# A minibinder for the ATP synthase epsilon chain

A valine whose backbone and side chain are both within a binder's reach marks this site on the ATP synthase epsilon chain from Pseudomonadota. It lies on a strand, just beyond a loop carrying two arginines. All structures and binding outcomes here are predictions from modeled complexes, not measurements.

Target sequence: MHLEVMLPSSVFGRYDEVESVVLETPEGSFGLLPHRRDCVAALEPGILTYTQKGQATSYLAVDEGVMVKKGQQVRVSVRNAHSGDDLEALKQSVLTEFLSLSDKEAEMRSVLARLESGLMRGFKSLTS

Starting binder, 72 residues: SVEVVRAAGNEVEIEPDPDDPSGNLRVVRRGDREVEVIAPRRRARPVAEGIAERGLETVEELAAYLLEVYAQ

The binder's fourth strand pairs with the target's strand, Glu36 and Ile38 making backbone hydrogen bonds to target Val40 and its neighbors. Binder Asp17 and Glu36 form salt bridges to the target's arginine loop, while the binder's second helix covers target Val40, Ala42 and Val66.

Each round makes one or two swaps in the binder and is compared with the reference, the best design so far.

## The paired strand and its surroundings

The first round makes Val37→Tyr, and the predicted effect on binding is strongly unfavorable. Val37, on the binder's fourth strand, only grazes target Val40, yet with tyrosine no reliable complex emerges. The large ring may not fit where valine, a natural strand former, sits easily.

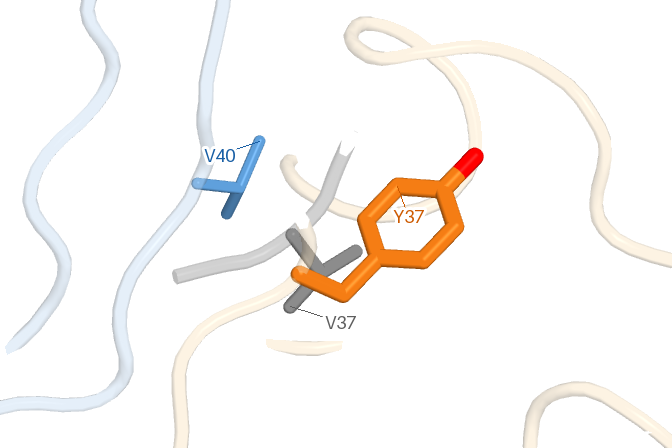
Val37→Tyr beside target Val40, with the old side chain gray, the new one orange and target residues blue. Throughout, dashed lines are the polar contacts of just the one model drawn; the text follows the consensus of the predictions, so the two can differ.

After Leu66→Arg, predicted affinity falls sharply. Leu66, on the second helix, rests against target Val40, Ala42 and Val66, and the arginine variant has no dependable placement. This nonpolar patch probably offers nothing to compensate for burying a charge.

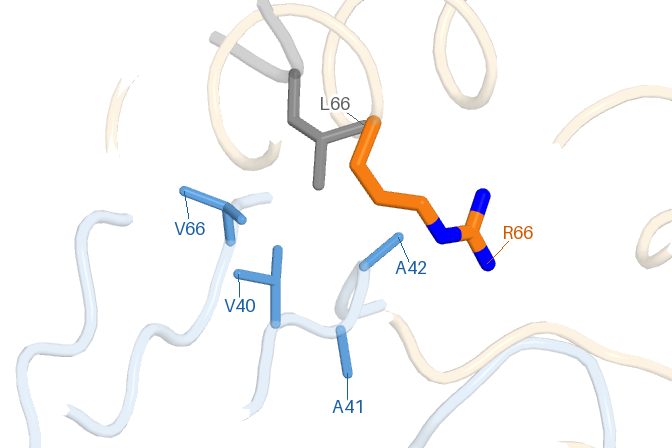
Leu66→Arg with target Val40, Ala41, Ala42 and Val66.

With Ile38→Val and Leu67→Phe together, the binder is expected to bind less tightly. The shorter strand residue still touches target Phe30 and Ala41 but loses its backbone hydrogen bond to Ala42. On the helix, Phe67 meets target Ser77 where leucine met Val66. Either change could be responsible.

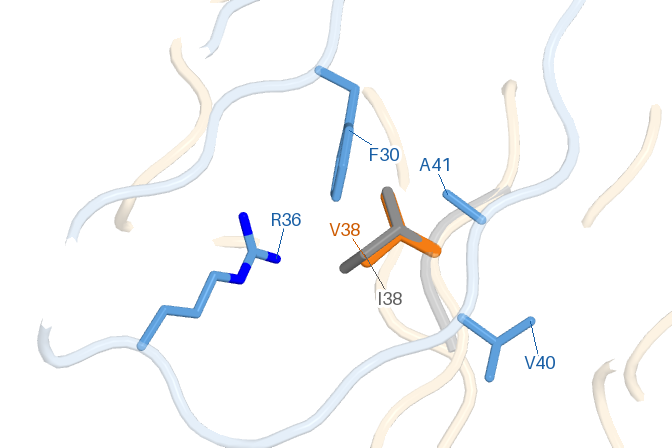
Ile38→Val with target Phe30, Arg36, Val40 and Ala41, the old binder overlaid on the new pose.

Installing Arg26→Ile gives an equivalent binder in the prediction, so the reference stays. The swap removes a positive charge on the third strand, close to target Arg37. The pose shifts, and binder Glu34 gains a salt bridge to Arg37 while binder Arg43 loses one to target Glu44. These changes may cancel.

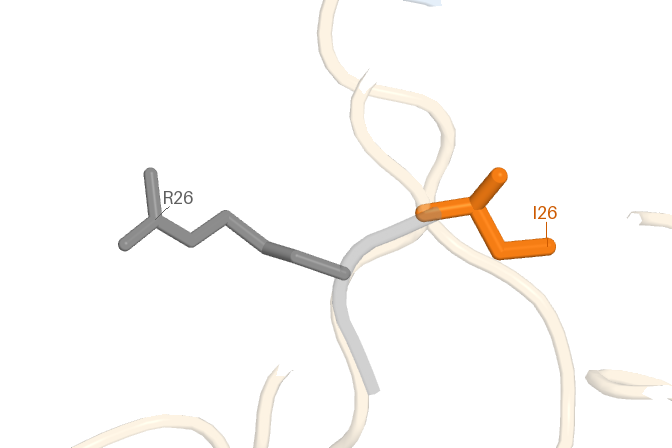
Arg26→Ile, the old binder overlaid on the new pose, with no target residue near enough to draw.

Next comes Val37→Pro, modeled as a far looser binder. The light contact with target Val40 gives way to a complex that cannot be placed with confidence. Proline lacks an amide hydrogen and likely distorts the strand. With tyrosine also poor, position 37 seems to matter for strand geometry more than for contact.

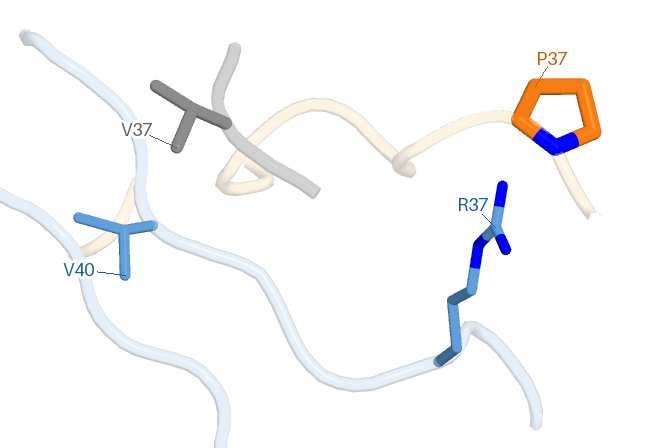
Val37→Pro with target Arg37 and Val40, the variant overlaid on the earlier pose.

## The loop before the strand and the end of the helix

For Arg33→His, the predicted effect is unfavorable. The backbone hydrogen bond from this binder loop to target Arg37 disappears, as does binder Glu36's salt bridge to the same arginine. Binder Leu67 gains contact with target Glu116, apparently too little to compensate.

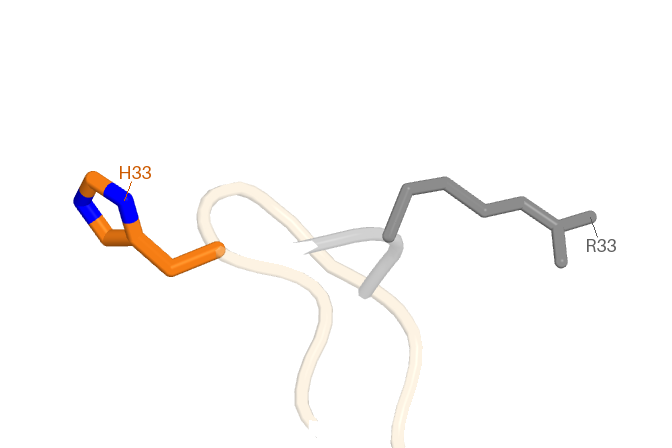
Arg33→His, the old binder overlaid on the new pose, with no target residue in drawing range.

When Arg33→His is combined with Tyr65→His, predicted affinity rises, and this design becomes the reference. His33 now keeps the backbone bond to target Arg37. On the second helix, binder Ala64 and Leu67 reach target Glu116, and Ala71 reaches target Arg109. Since His33 alone scores as a loss, Tyr65→His makes the difference in this pairing. Neither residue at position 65 holds a steady target contact, so its influence is presumably indirect, perhaps through how the helix sits.

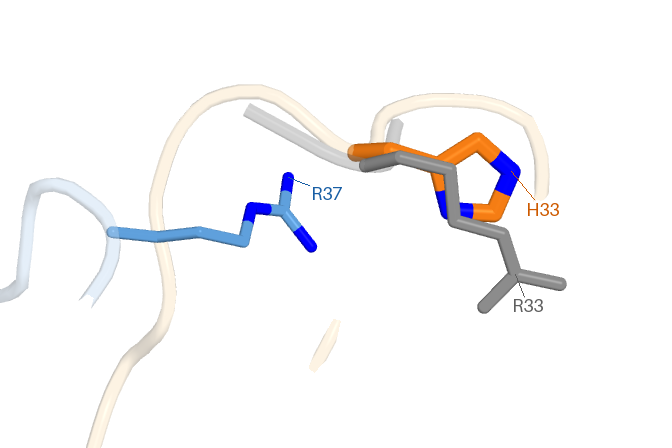
Arg33→His with target Arg37, the old binder overlaid on the new pose.

With Tyr70→Leu, the binder is expected to bind more tightly, and the swap is carried forward. Near the helix end, tyrosine lies against target Ala42, Leu43, Glu64 and Leu112 and hydrogen-bonds to the Leu43 backbone. Leucine merely brushes target Pro26 and Ala42. His33's backbone bond also goes, along with the salt bridges from binder Arg42 and Arg43 to target Glu44. The contacts do not explain this gain.

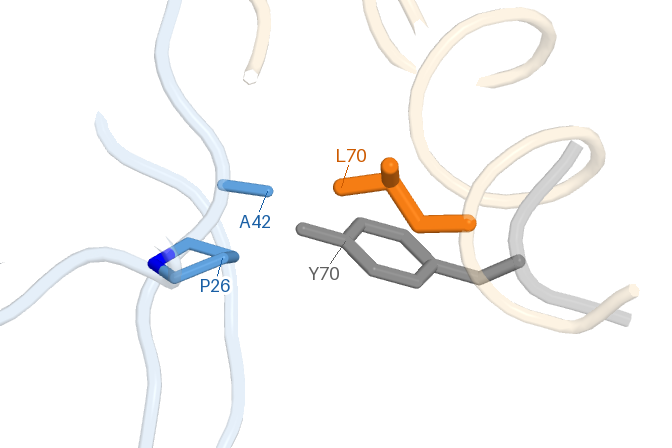
Tyr70→Leu with target Pro26 and Ala42, the old binder overlaid on the new pose.

## The rim of the interface

Installing Pro40→Met yields a much inferior binder in the model. Proline, in the loop after the fourth strand, touches target Glu27. Methionine keeps that contact and adds target Glu44, while binder Glu60 gains a salt bridge to target Lys70. The loss despite added contacts suggests that proline's rigidity helps shape this loop.

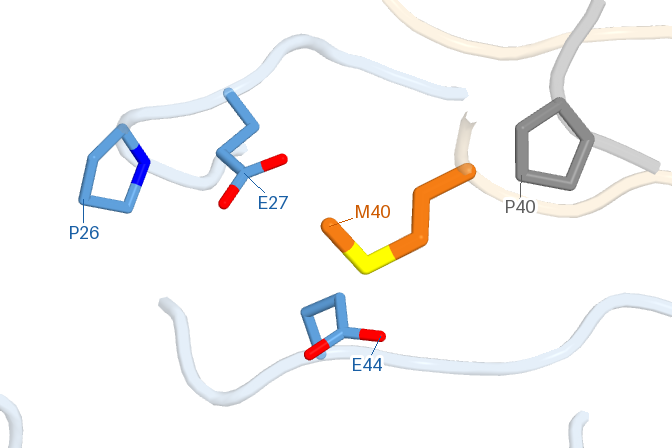
Pro40→Met with target Pro26, Glu27 and Glu44.

The next round tests Leu62→Met, predicted to be a far looser binder. In the reference, this helix leucine has no lasting target contact, and methionine only skims target Val40. Nearby contacts rearrange, with binder Glu34 replacing Glu36 as the salt-bridge partner of target Arg37. Leucine may support the binder's own packing.

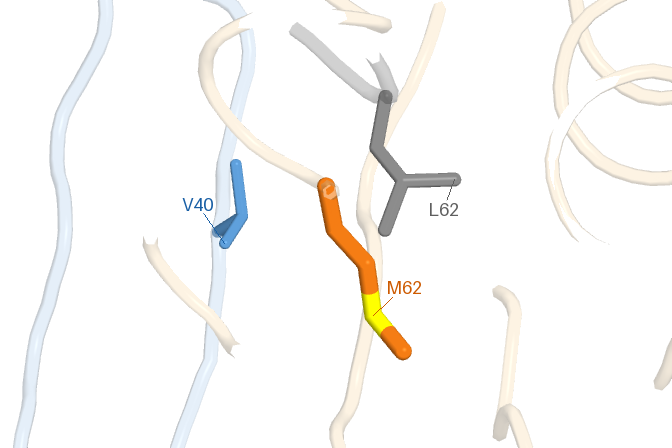
Leu62→Met beside target Val40.

Asp20→His has an unfavorable computed effect. Aspartate, in a binder loop, lies against target Phe30, and histidine touches Ser29 as well. Binder Leu66 regains target Val66, but binder Glu36 loses its packing and salt bridge with target Arg37. Removing an acid near the arginine loop may also cost some attraction.

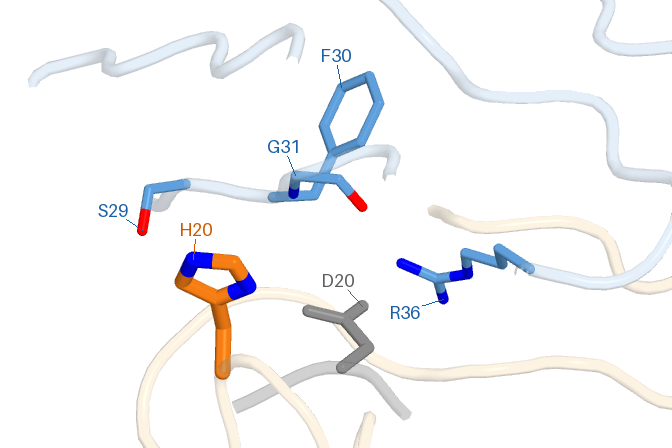
Asp20→His with target Ser29, Phe30, Gly31 and Arg36.

Following Glu34→Met, predicted affinity decreases. Both side chains, in the loop leading into the fourth strand, make only glancing contact with target Asp38, so the contacts give no explanation. Lost negative charge near the target's arginines is one possibility.

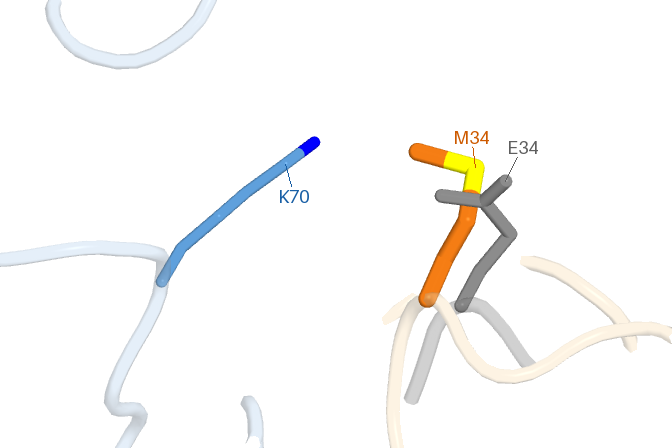
Glu34→Met with target Lys70.

## The second helix and the arginine loop

With Glu60→Ile, the binder is expected to bind far less tightly. Glu60, on the second helix, rests against target Glu116, whereas the isoleucine variant finds no convincing pose. A nonpolar, beta-branched residue may suit neither the helix nor its charged surroundings.

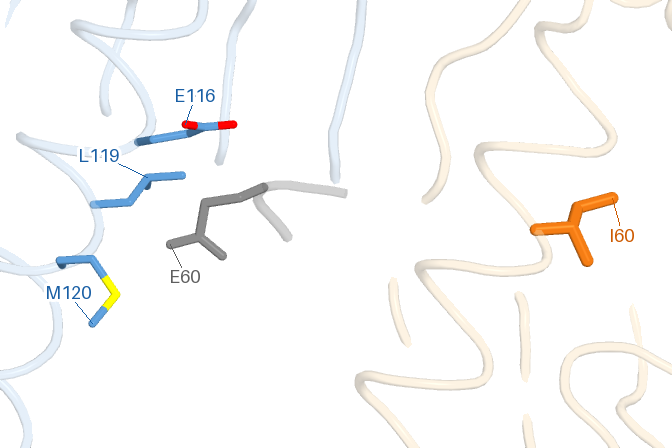
Glu60→Ile with target Glu116, Leu119 and Met120, the variant overlaid on the earlier pose.

Installing Asp20→Trp and Ser22→Ile gives a much inferior predicted binder. The original loop residues contact target Phe30 and, faintly, Ser29. With both replaced, the model cannot settle on a complex. Two bulky nonpolar groups may crowd this loop, though their effects cannot be separated.

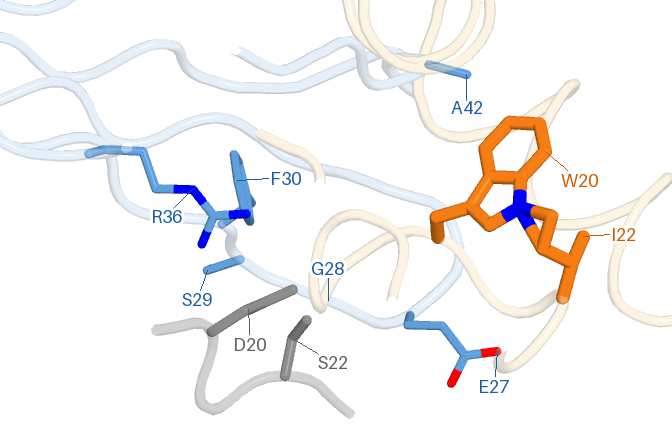
Asp20→Trp and Ser22→Ile with target Glu27, Gly28, Ser29, Phe30, Arg36 and Ala42, the variant overlaid on the earlier pose.

Another round examines Glu60→Asn, modeled as a looser binder. Asparagine hydrogen-bonds to target Arg75 in place of the contact with Glu116, and the pose shifts. Binder Asp17 switches its salt bridge from target Arg36 to Arg37, and binder Glu36 no longer lies along Arg37. Asparagine fares less badly than isoleucine, suggesting that polarity helps but cannot replace glutamate's length, charge or helix preference.

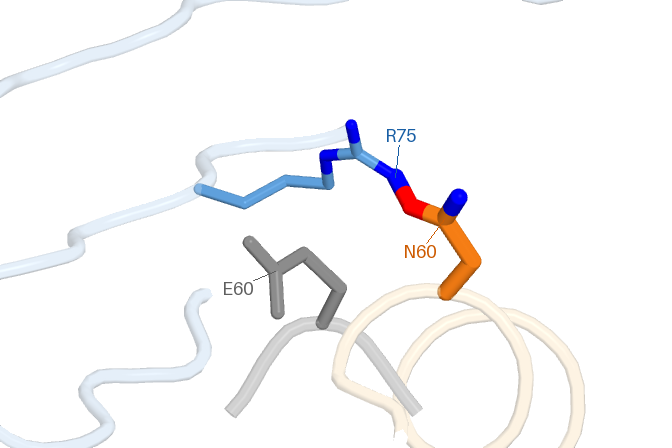
Glu60→Asn with target Arg75, the old binder overlaid on the new pose.

For Glu36→Thr, the prediction is unfavorable. On the fourth strand, glutamate forms salt bridges with target Arg36 and Arg37 and backbone bonds with Asp38 and Val40. Threonine touches target Cys39 and keeps only the Val40 bond, while binder Val35 loses its contact with Cys39. A short, neutral side chain evidently cannot engage the arginines in the same way.

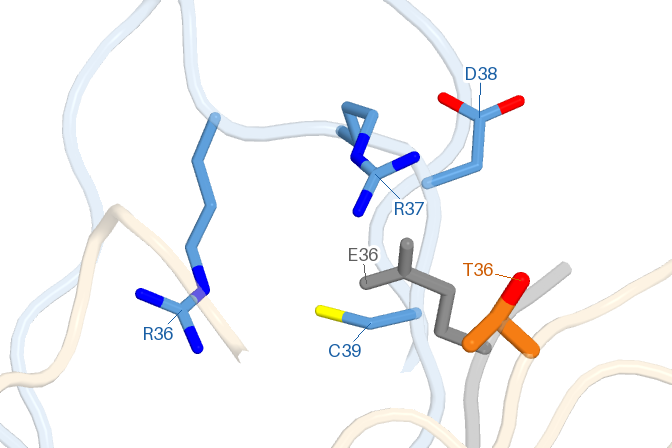
Glu36→Thr with target Arg36, Arg37, Asp38 and Cys39.

After Val59→Glu, predicted affinity increases, and this design becomes the reference. Valine, on the second helix, contacts target Val68 and Phe123. Glutamate gives up Phe123, keeps Val68 and adds Val40 and Lys70, while binder Ser22 gains contact with target Glu27. The longer side chain may cover nonpolar surface while bringing its charge toward Lys70, although no salt bridge appears and target Asp38 presents a like charge nearby.

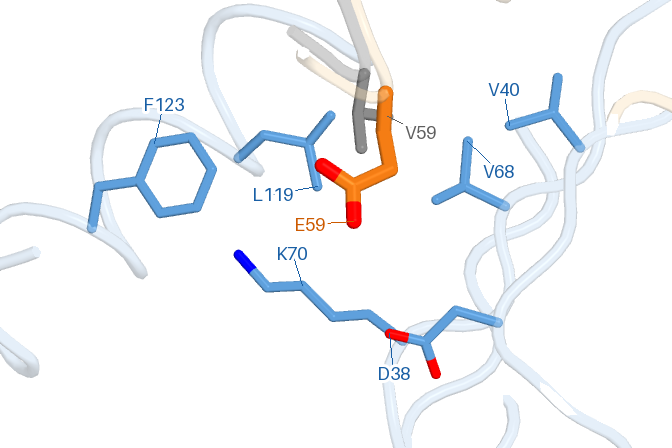
Val59→Glu with target Asp38, Val40, Val68, Lys70, Leu119 and Phe123.

## What the target asks of a binder

The best design carries Arg33→His, Val59→Glu, Tyr65→His and Tyr70→Leu. Its interface is modeled with confidence, and it is predicted to bind far better than the starting design.

Final binder: SVEVVRAAGNEVEIEPDPDDPSGNLRVVRRGDHEVEVIAPRRRARPVAEGIAERGLETEEELAAHLLEVLAQ

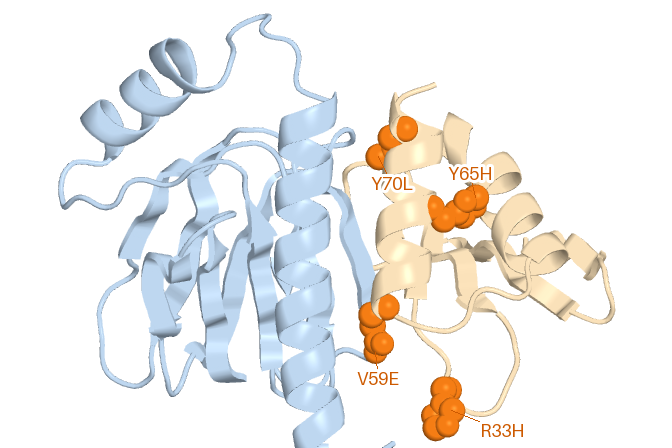
The final complex, with the target pale blue, the binder pale orange and the side chains changed from the start as orange spheres.

The predictions favor a binder strand paired with the target's backbone at Asp38 and Val40. Binder position 36 calls for a long acidic side chain facing target Arg36 and Arg37, supported by Asp17 and Glu34. Valine suits position 37, and Ile38 supplies nonpolar contact with target Phe30 and Ala41. Proline is preferred at 40 and aspartate at 20.

On the second helix, the predictions favor leucine at 62 and at 66, where it covers target Ala41 and Ala42, with Leu67 against target Val66 and Met108. Glutamate suits 59 and 60, and histidine at 65 and leucine at 70 are preferred to tyrosine.

The changes to avoid, by these predictions, are a ring or proline at 37, a positive charge at 66, methionine at 40 or 62, and removal of the acids at 20, 34, 36 and 60. Extra contacts alone are a poor guide to predicted binding at this site.